Student: A proline on a strand stands out in this site, its ring locking the local backbone. The target is a DinB-like domain-containing protein from Lewinellaceae, and the binder is a nanobody.

The target sequence is: MTQFDILLATRKNLIKICKDLTDEQLNRIPPGFNNNIIWNLGHVIATMEGLTYGLSGLPSPSGKEFIQRYRKGTKPEVSVGKEEIEEIFSSLITSVRRLREDWDGLDFSNFREYPTSYGITLRDVEDALTFNSVHEAMHLGTVIALNKLV

The starting nanobody is: EVQLVESGGGVVQPGGSLRLSCAASGFAFDWTDMYWYRQAAGIERELIASISDGGKTDYVDSVKGRFTISRDNSENTMYLQMNSLRAEDTGLYYCTAGGWLTDRPPRKEDFPYWGQGTLVTVSS

Modelled complex:
Amino acid sequence: MTQFDILLATRKNLIKICKDLTDEQLNRIPPGFNNNIIWNLGHVIATMEGLTYGLSGLPSPSGKEFIQRYRKGTKPEVSVGKEEIEEIFSSLITSVRRLREDWDGLDFSNFREYPTSYGITLRDVEDALTFNSVHEAMHLGTVIALNKLV
Amino acid sequence: EVQLVESGGGVVQPGGSLRLSCAASGFAFDWTDMYWYRQAAGIERELIASISDGGKTDYVDSVKGRFTISRDNSENTMYLQMNSLRAEDTGLYYCTAGGWLTDRPPRKEDFPYWGQGTLVTVSS
Repeated sequence: MTQFDILLATRKNLIKICKDLTDEQLNRIPPGFNNNIIWNLGHVIATMEGLTYGLSGLPSPSGKEFIQRYRKGTKPEVSVGKEEIEEIFSSLITSVRRLREDWDGLDFSNFREYPTSYGITLRDVEDALTFNSVHEAMHLGTVIALNKLV
Repeated sequence: EVQLVESGGGVVQPGGSLRLSCAASGFAFDWTDMYWYRQAAGIERELIASISDGGKTDYVDSVKGRFTISRDNSENTMYLQMNSLRAEDTGLYYCTAGGWLTDRPPRKEDFPYWGQGTLVTVSS
């Protein structure tokens, strides 16, 4: 499916931009921002799983603790350490591959409709996957901007 | 299929109290931020209170300390407890819903769904 190819490409571009940044740069909150690069990387993982598994009543592969740390409405409270940074970078790729595998193997048909403040309602998991591509592109743009300031 | 139904409005004297309800159906209420708007005669709808899916609340200055927004995710219902009501609180009260916009308050144009409103009249 082209949606997974696009999503994986977005994740690879996030890695390419961020792979040579130091832990301090990843954790830095520049003036005018409420978050940092590492939060945005965790956030795209958490949001993809929320929009697909979460809205379908399925457990998120990254687990409740990870989702709660990076979901909508959160912000960095403490510096993220080296081990968690490495986990997030690995998860950028593996979370997409896991969803692709689960797409054929799990039942997403219990999806609950979700009105967005983007002006559309997500009516099924296909809508959610398509919208997630837009959401991750917005965060890729944010990461590009943050990268110029760190 | 998204439905929002406001209730609990009525006529009340200054200093009185009312509790509004917003019954929601047809969407993932427990994942969705919820909002109360108020429309006085001749004025645009204005945001007065919001509550995130996680329970974080916010209020405009004119209602802080008098109004309390809350939600019950098990009943798919949002509430607005209005105390110490004043004549300027008179208006039509609407609820609306929308999630996944990260860190900026949404504008009224961002919402695709609205209830019909419930009328609150504060008069002696």

Tutor: Every structure and binding change here is computed, not measured, and reflects how a model rates each variant's interface. Numbering runs sequentially along each chain, without an antibody scheme.

Student: With D to S at binder position 53, in CDR2, is the nanobody expected to keep, gain or lose binding?

Tutor: It is likely to lose binding. The swap removes a negative charge, but neither version has a reliable placement on the target, so contacts cannot explain the result. The start remains the current lead.

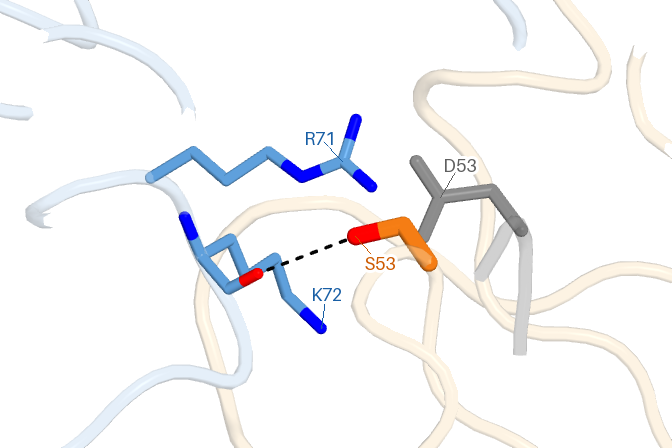
D to S at position 53 is shown near target R71 and K72, with the old side chain gray, the new one orange and target residues blue. Throughout, dashed lines are the polar contacts of just the one model drawn; only those that persist from model to model count as bonds in the text.

Student: Would G to H at position 26, in CDR1, tighten or loosen the grip?

Tutor: Tighten it, by prediction, and this becomes the current lead. The nanobody now takes a definite pose. Its H26 only grazes target E113, which hardly explains the gain.

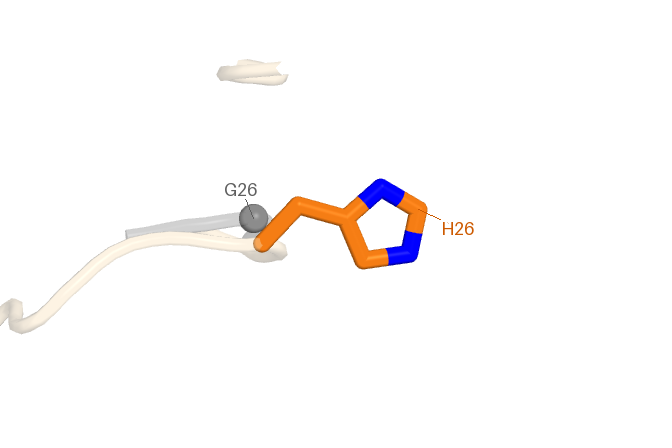
G to H at position 26 is shown, with no target residue close enough to draw.

Student: True or false: G to L at position 99 with L to I at position 101, both in CDR3, would boost affinity.

Tutor: False; predicted affinity drops sharply. In the current lead, binder G99 makes backbone hydrogen bonds with target P115 and S117, while binder L101 rests against target F131 and H135. The variant has no dependable pose. Leucine may crowd the backbone pairing, but either swap could be responsible.

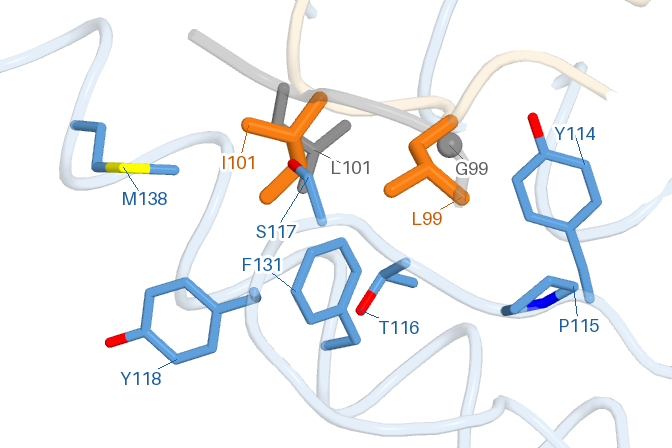
G to L at position 99 and L to I at position 101 appear with target P115, S117 and F131.

Student: Does G to E at position 98, in CDR3, strengthen binding?

Tutor: No, modelled binding gets weaker. Binder G98 lightly brushes target P115, T116 and S117, and with glutamate the placement becomes uncertain. Those uncharged neighbours probably offer little to repay burying a carboxylate.

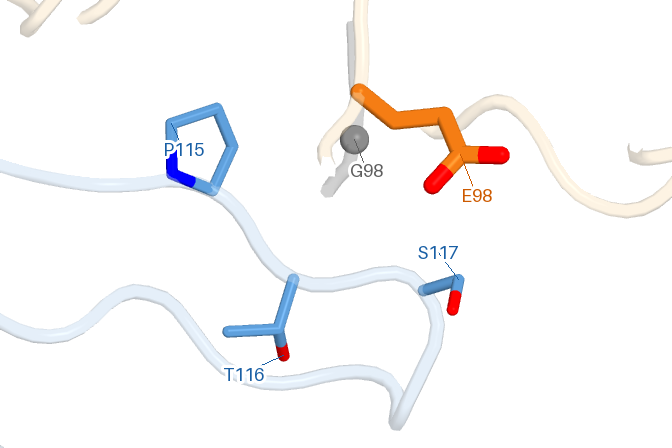
G to E at position 98 appears beside target P115, T116 and S117.

Student: Tell me whether D to W at position 53 with A to M at position 97 affects binding.

Tutor: It seems to: predicted binding weakens. Binder D53 forms salt bridges with R71 and K72 on a target loop, and A97 in CDR3 just reaches target P115. The variant finds no clear pose. Tryptophan cannot supply those charge pairs, though methionine's bulk may also matter.

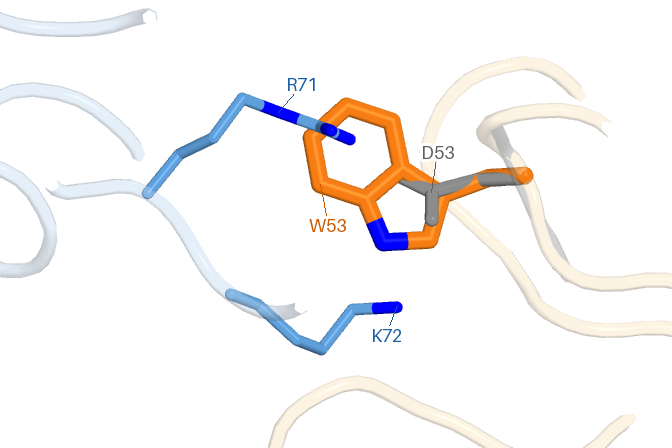
D to W at position 53 is laid onto the earlier design's pose, beside target R71 and K72.

Student: How's binding affected by D to E at position 33 with D to K at position 53?

Tutor: Negatively, the model suggests. Binder D33, in CDR1, shares target K72 with binder D53, and after the swaps no trustworthy pose remains. Lysine plausibly repels this positive patch, while glutamate keeps the charge but lengthens its reach. The trial does not separate them.

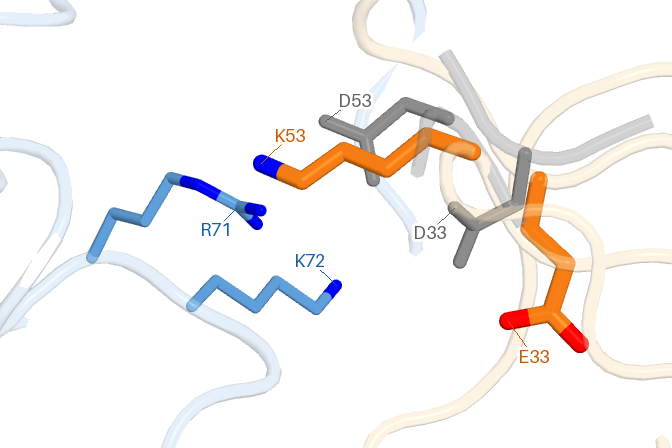
D to K at position 53 and D to E at position 33 appear with target R71 and K72.

Student: Should I expect W to S at position 100, in CDR3, to keep, gain or lose binding?

Tutor: Expect a gain, and the swap joins H26 in the current lead. The tryptophan lies against target S117, whereas serine only skims target K72 and S117. A small polar side chain may let the loop settle more easily, but the contacts alone do not explain it.

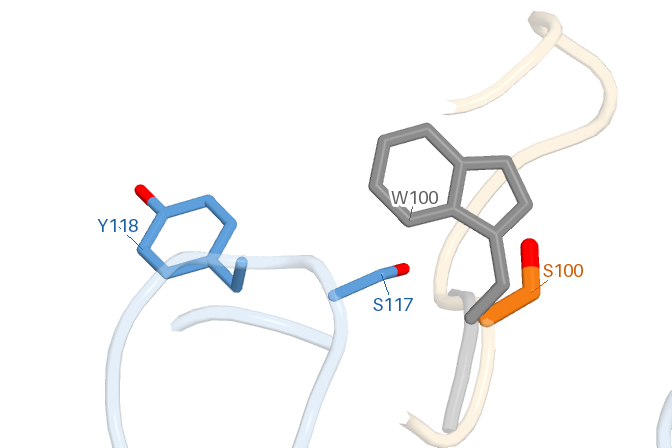
W to S at position 100 is shown with target S117 and Y118.

Student: Would D to H at position 53 tighten or loosen the grip?

Tutor: Loosen it greatly, in the prediction. Histidine leans on target K72 and hydrogen bonds to its backbone, but both salt bridges disappear. Binder D110 and F111 also lose their packing against target S117. A mostly neutral ring seems a poor substitute for negative charge here.

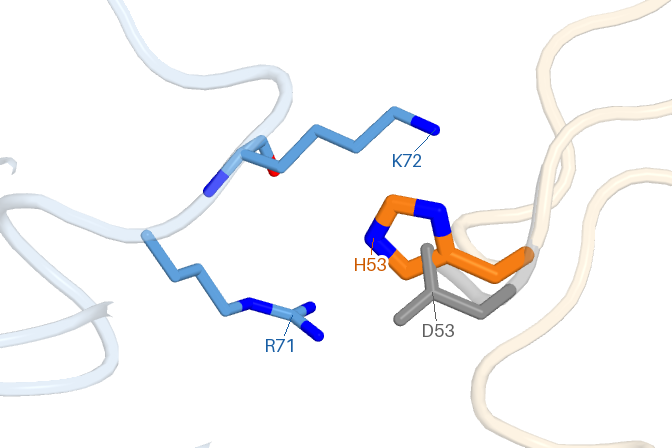
D to H at position 53 is shown with target R71 and K72.

Student: True or false: D to F at position 30 with F to Y at position 111 would boost affinity.

Tutor: False; computed affinity falls steeply. Binder D30, in CDR1, forms a salt bridge with target R112, and F111, in CDR3, sits against target S117. The variant cannot be placed reliably. Losing the charge pair could explain that, but the added hydroxyl may contribute.

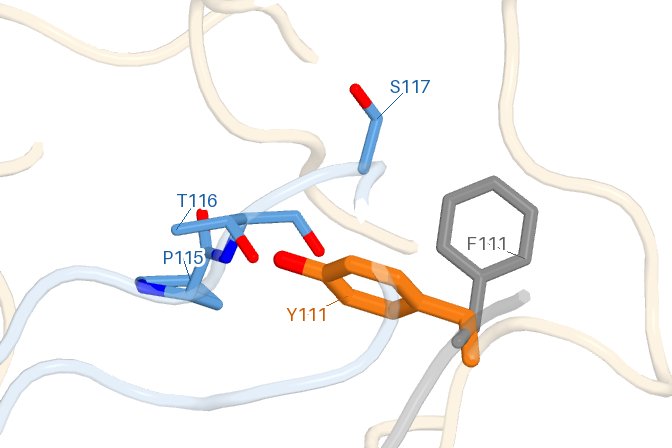
F to Y at position 111 appears beside target P115, T116 and S117.

Student: Does A to F at position 97 strengthen binding?

Tutor: No, predicted binding gets weaker. Phenylalanine presses on target P115, which alanine scarcely reaches, and binder L101 gains contact with target S117. However, binder V2 leaves that proline, and binder G99 loses its backbone pairing with target P115 and S117. The ring apparently wedges the backbones apart.

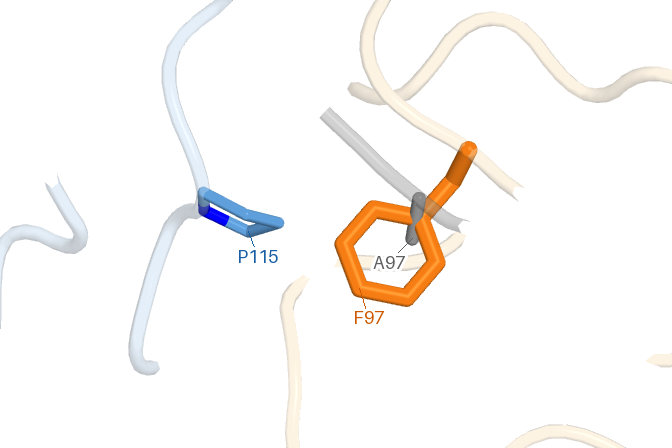
A to F at position 97 is shown beside target P115.

Student: Tell me whether D to Q at position 30 affects binding.

Tutor: It seems to: modelled binding weakens a great deal. Glutamine is polar but neutral, so it cannot keep the salt bridge to target R112, and the pose becomes uncertain. As a lone swap, it suggests that polarity without charge is insufficient here.

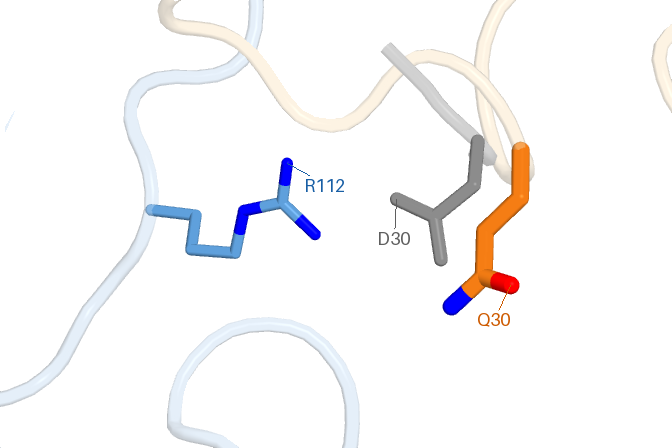
D to Q at position 30 is shown beside target R112.

Student: How's binding affected by A to F at position 97 together with F to T at position 111?

Tutor: Negatively, by prediction. Binder F97 again meets target P115, while binder V2's contact and G99's backbone pairing again vanish. Threonine makes no lasting contact where binder F111 touches target S117, so shrinking that side chain does not rescue the design.

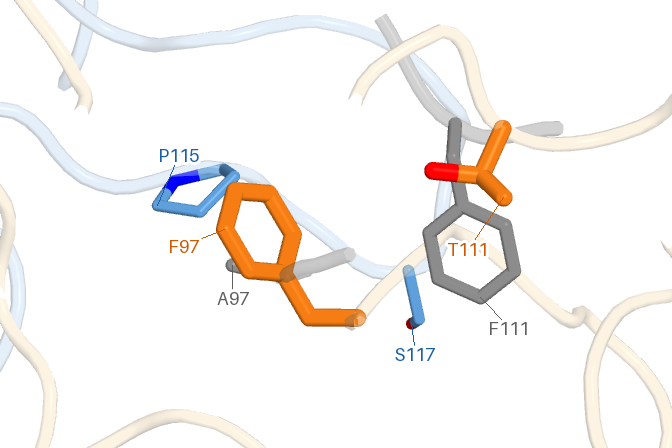
A to F at position 97 and F to T at position 111 appear with target P115 and S117.

Student: Is W to M at position 31 with G to L at position 98 expected to keep, gain or lose binding?

Tutor: It is likely to gain, and both swaps enter the current lead. In CDR1, methionine keeps tryptophan's packing on target helix residues G50, G54 and L55, but not on Y114. Leucine fits against target P115, T116 and S117, which glycine hardly touches. Binder L101 adds a backbone hydrogen bond to target S117 and binder P112 meets target P115, although binder V2, F27 and D110 lose contacts. Leucine may fill a gap, but this trial cannot divide the credit.

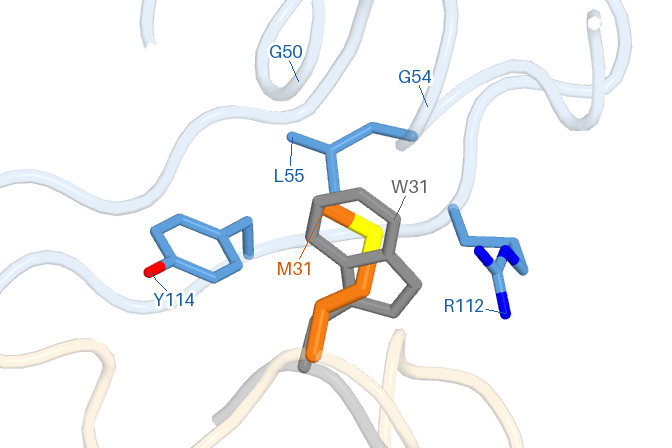
W to M at position 31 appears with target G50, G54, L55 and Y114.

Student: Would H to G at position 26 with L to F at position 101 tighten or loosen the grip?

Tutor: Tighten it, the model predicts, so both carry forward. Either residue at position 26 merely grazes target E113. Binder L101 contacts target Y118 and F131, whereas phenylalanine nestles among target Y114, T116, F131 and H135, retaining the hydrogen bond to S117. Binder M31 and T102 gain backbone hydrogen bonds to target Y114 and S117, respectively. A flat ring plausibly suits these aromatic neighbours, though neither swap is isolated here.

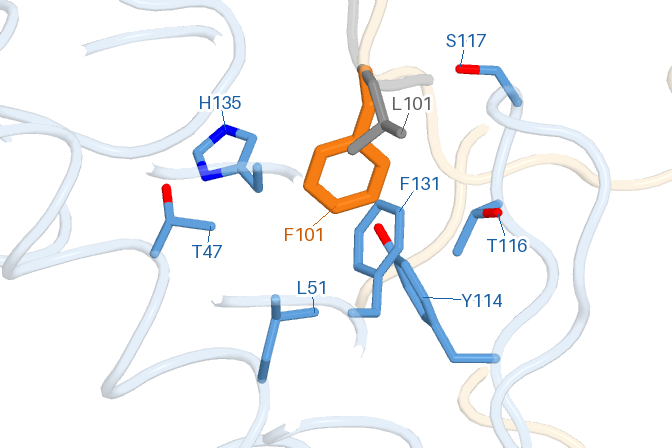
L to F at position 101 appears with target Y114, T116, F131 and H135.

Student: True or false: L to G at position 98 would boost affinity.

Tutor: False; predicted affinity goes far down. Packing against target P115, T116 and S117 fades to a light touch. Binder F101 and T102 lose their hydrogen bonds to target S117, and binder P112 leaves target P115. New contacts from binder F27 to target P115 and binder Y113 to target T121 do not compensate. This isolates the leucine, which seems to brace CDR3.

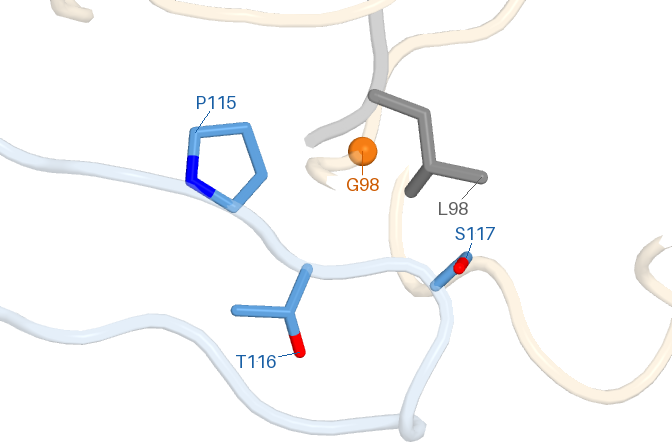
L to G at position 98 is shown with target P115, T116 and S117.

Student: Does A to R at position 28 with D to Y at position 33 strengthen binding?

Tutor: No, computed binding gets much weaker. Binder A28, in CDR1, tucks against target R112 and pairs backbones with target E113, while binder D33 bridges to target K72. No convincing pose survives. Arginine may repel target R112 and tyrosine forfeits a charge pair, so either could hurt.

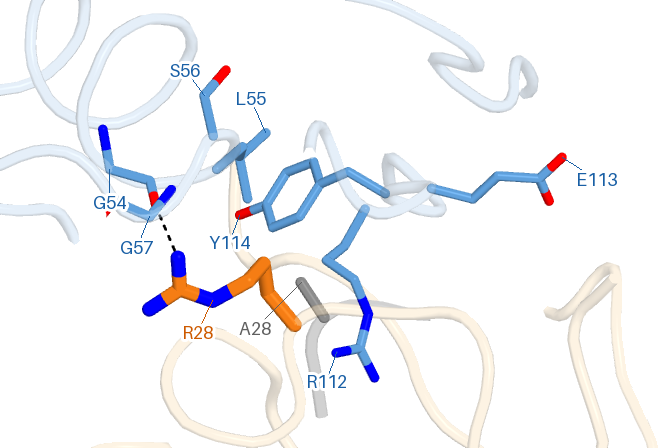
A to R at position 28 appears with target L55, R112, E113 and Y114.

Student: Which design ranks highest overall?

Tutor: The one carrying W to M at position 31, G to L at position 98, W to S at position 100 and L to F at position 101, with glycine back at position 26. It is predicted to bind far better than the start, with a confidently modelled interface.

Its sequence is: EVQLVESGGGVVQPGGSLRLSCAASGFAFDMTDMYWYRQAAGIERELIASISDGGKTDYVDSVKGRFTISRDNSENTMYLQMNSLRAEDTGLYYCTALGSFTDRPPRKEDFPYWGQGTLVTVSS

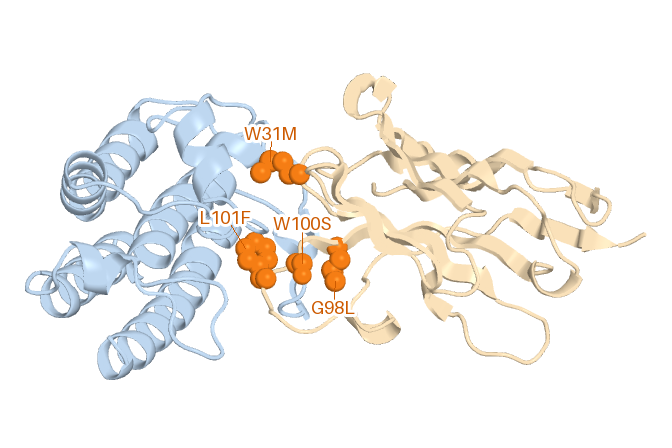
The whole complex shows the target in pale blue and the binder in pale orange, with side chains that differ from the start as orange spheres.

Student: What does this target want from a binder?

Tutor: The predictions favor backbone hydrogen bonds along the target stretch from E113 to S117, made by binder A28, M31, G99, F101 and T102. Around these they favor hydrophobic packing, most clearly leucine at binder position 98 against target P115. Phenylalanine at 101 among the target's aromatics and methionine at 31 against its helix also fit, though their support comes from paired swaps. At position 100, small serine beats tryptophan.

They also favor aspartates facing the target's positive loops: binder D30 with target R112, binder D53 with target R71 and K72, and, less certainly, binder D33 with target K72. They disfavor neutralizing or reversing those charges, glycine or glutamate at 98, and bulk at 97, or possibly at 28 and 99, where it risks disturbing the backbone pairing.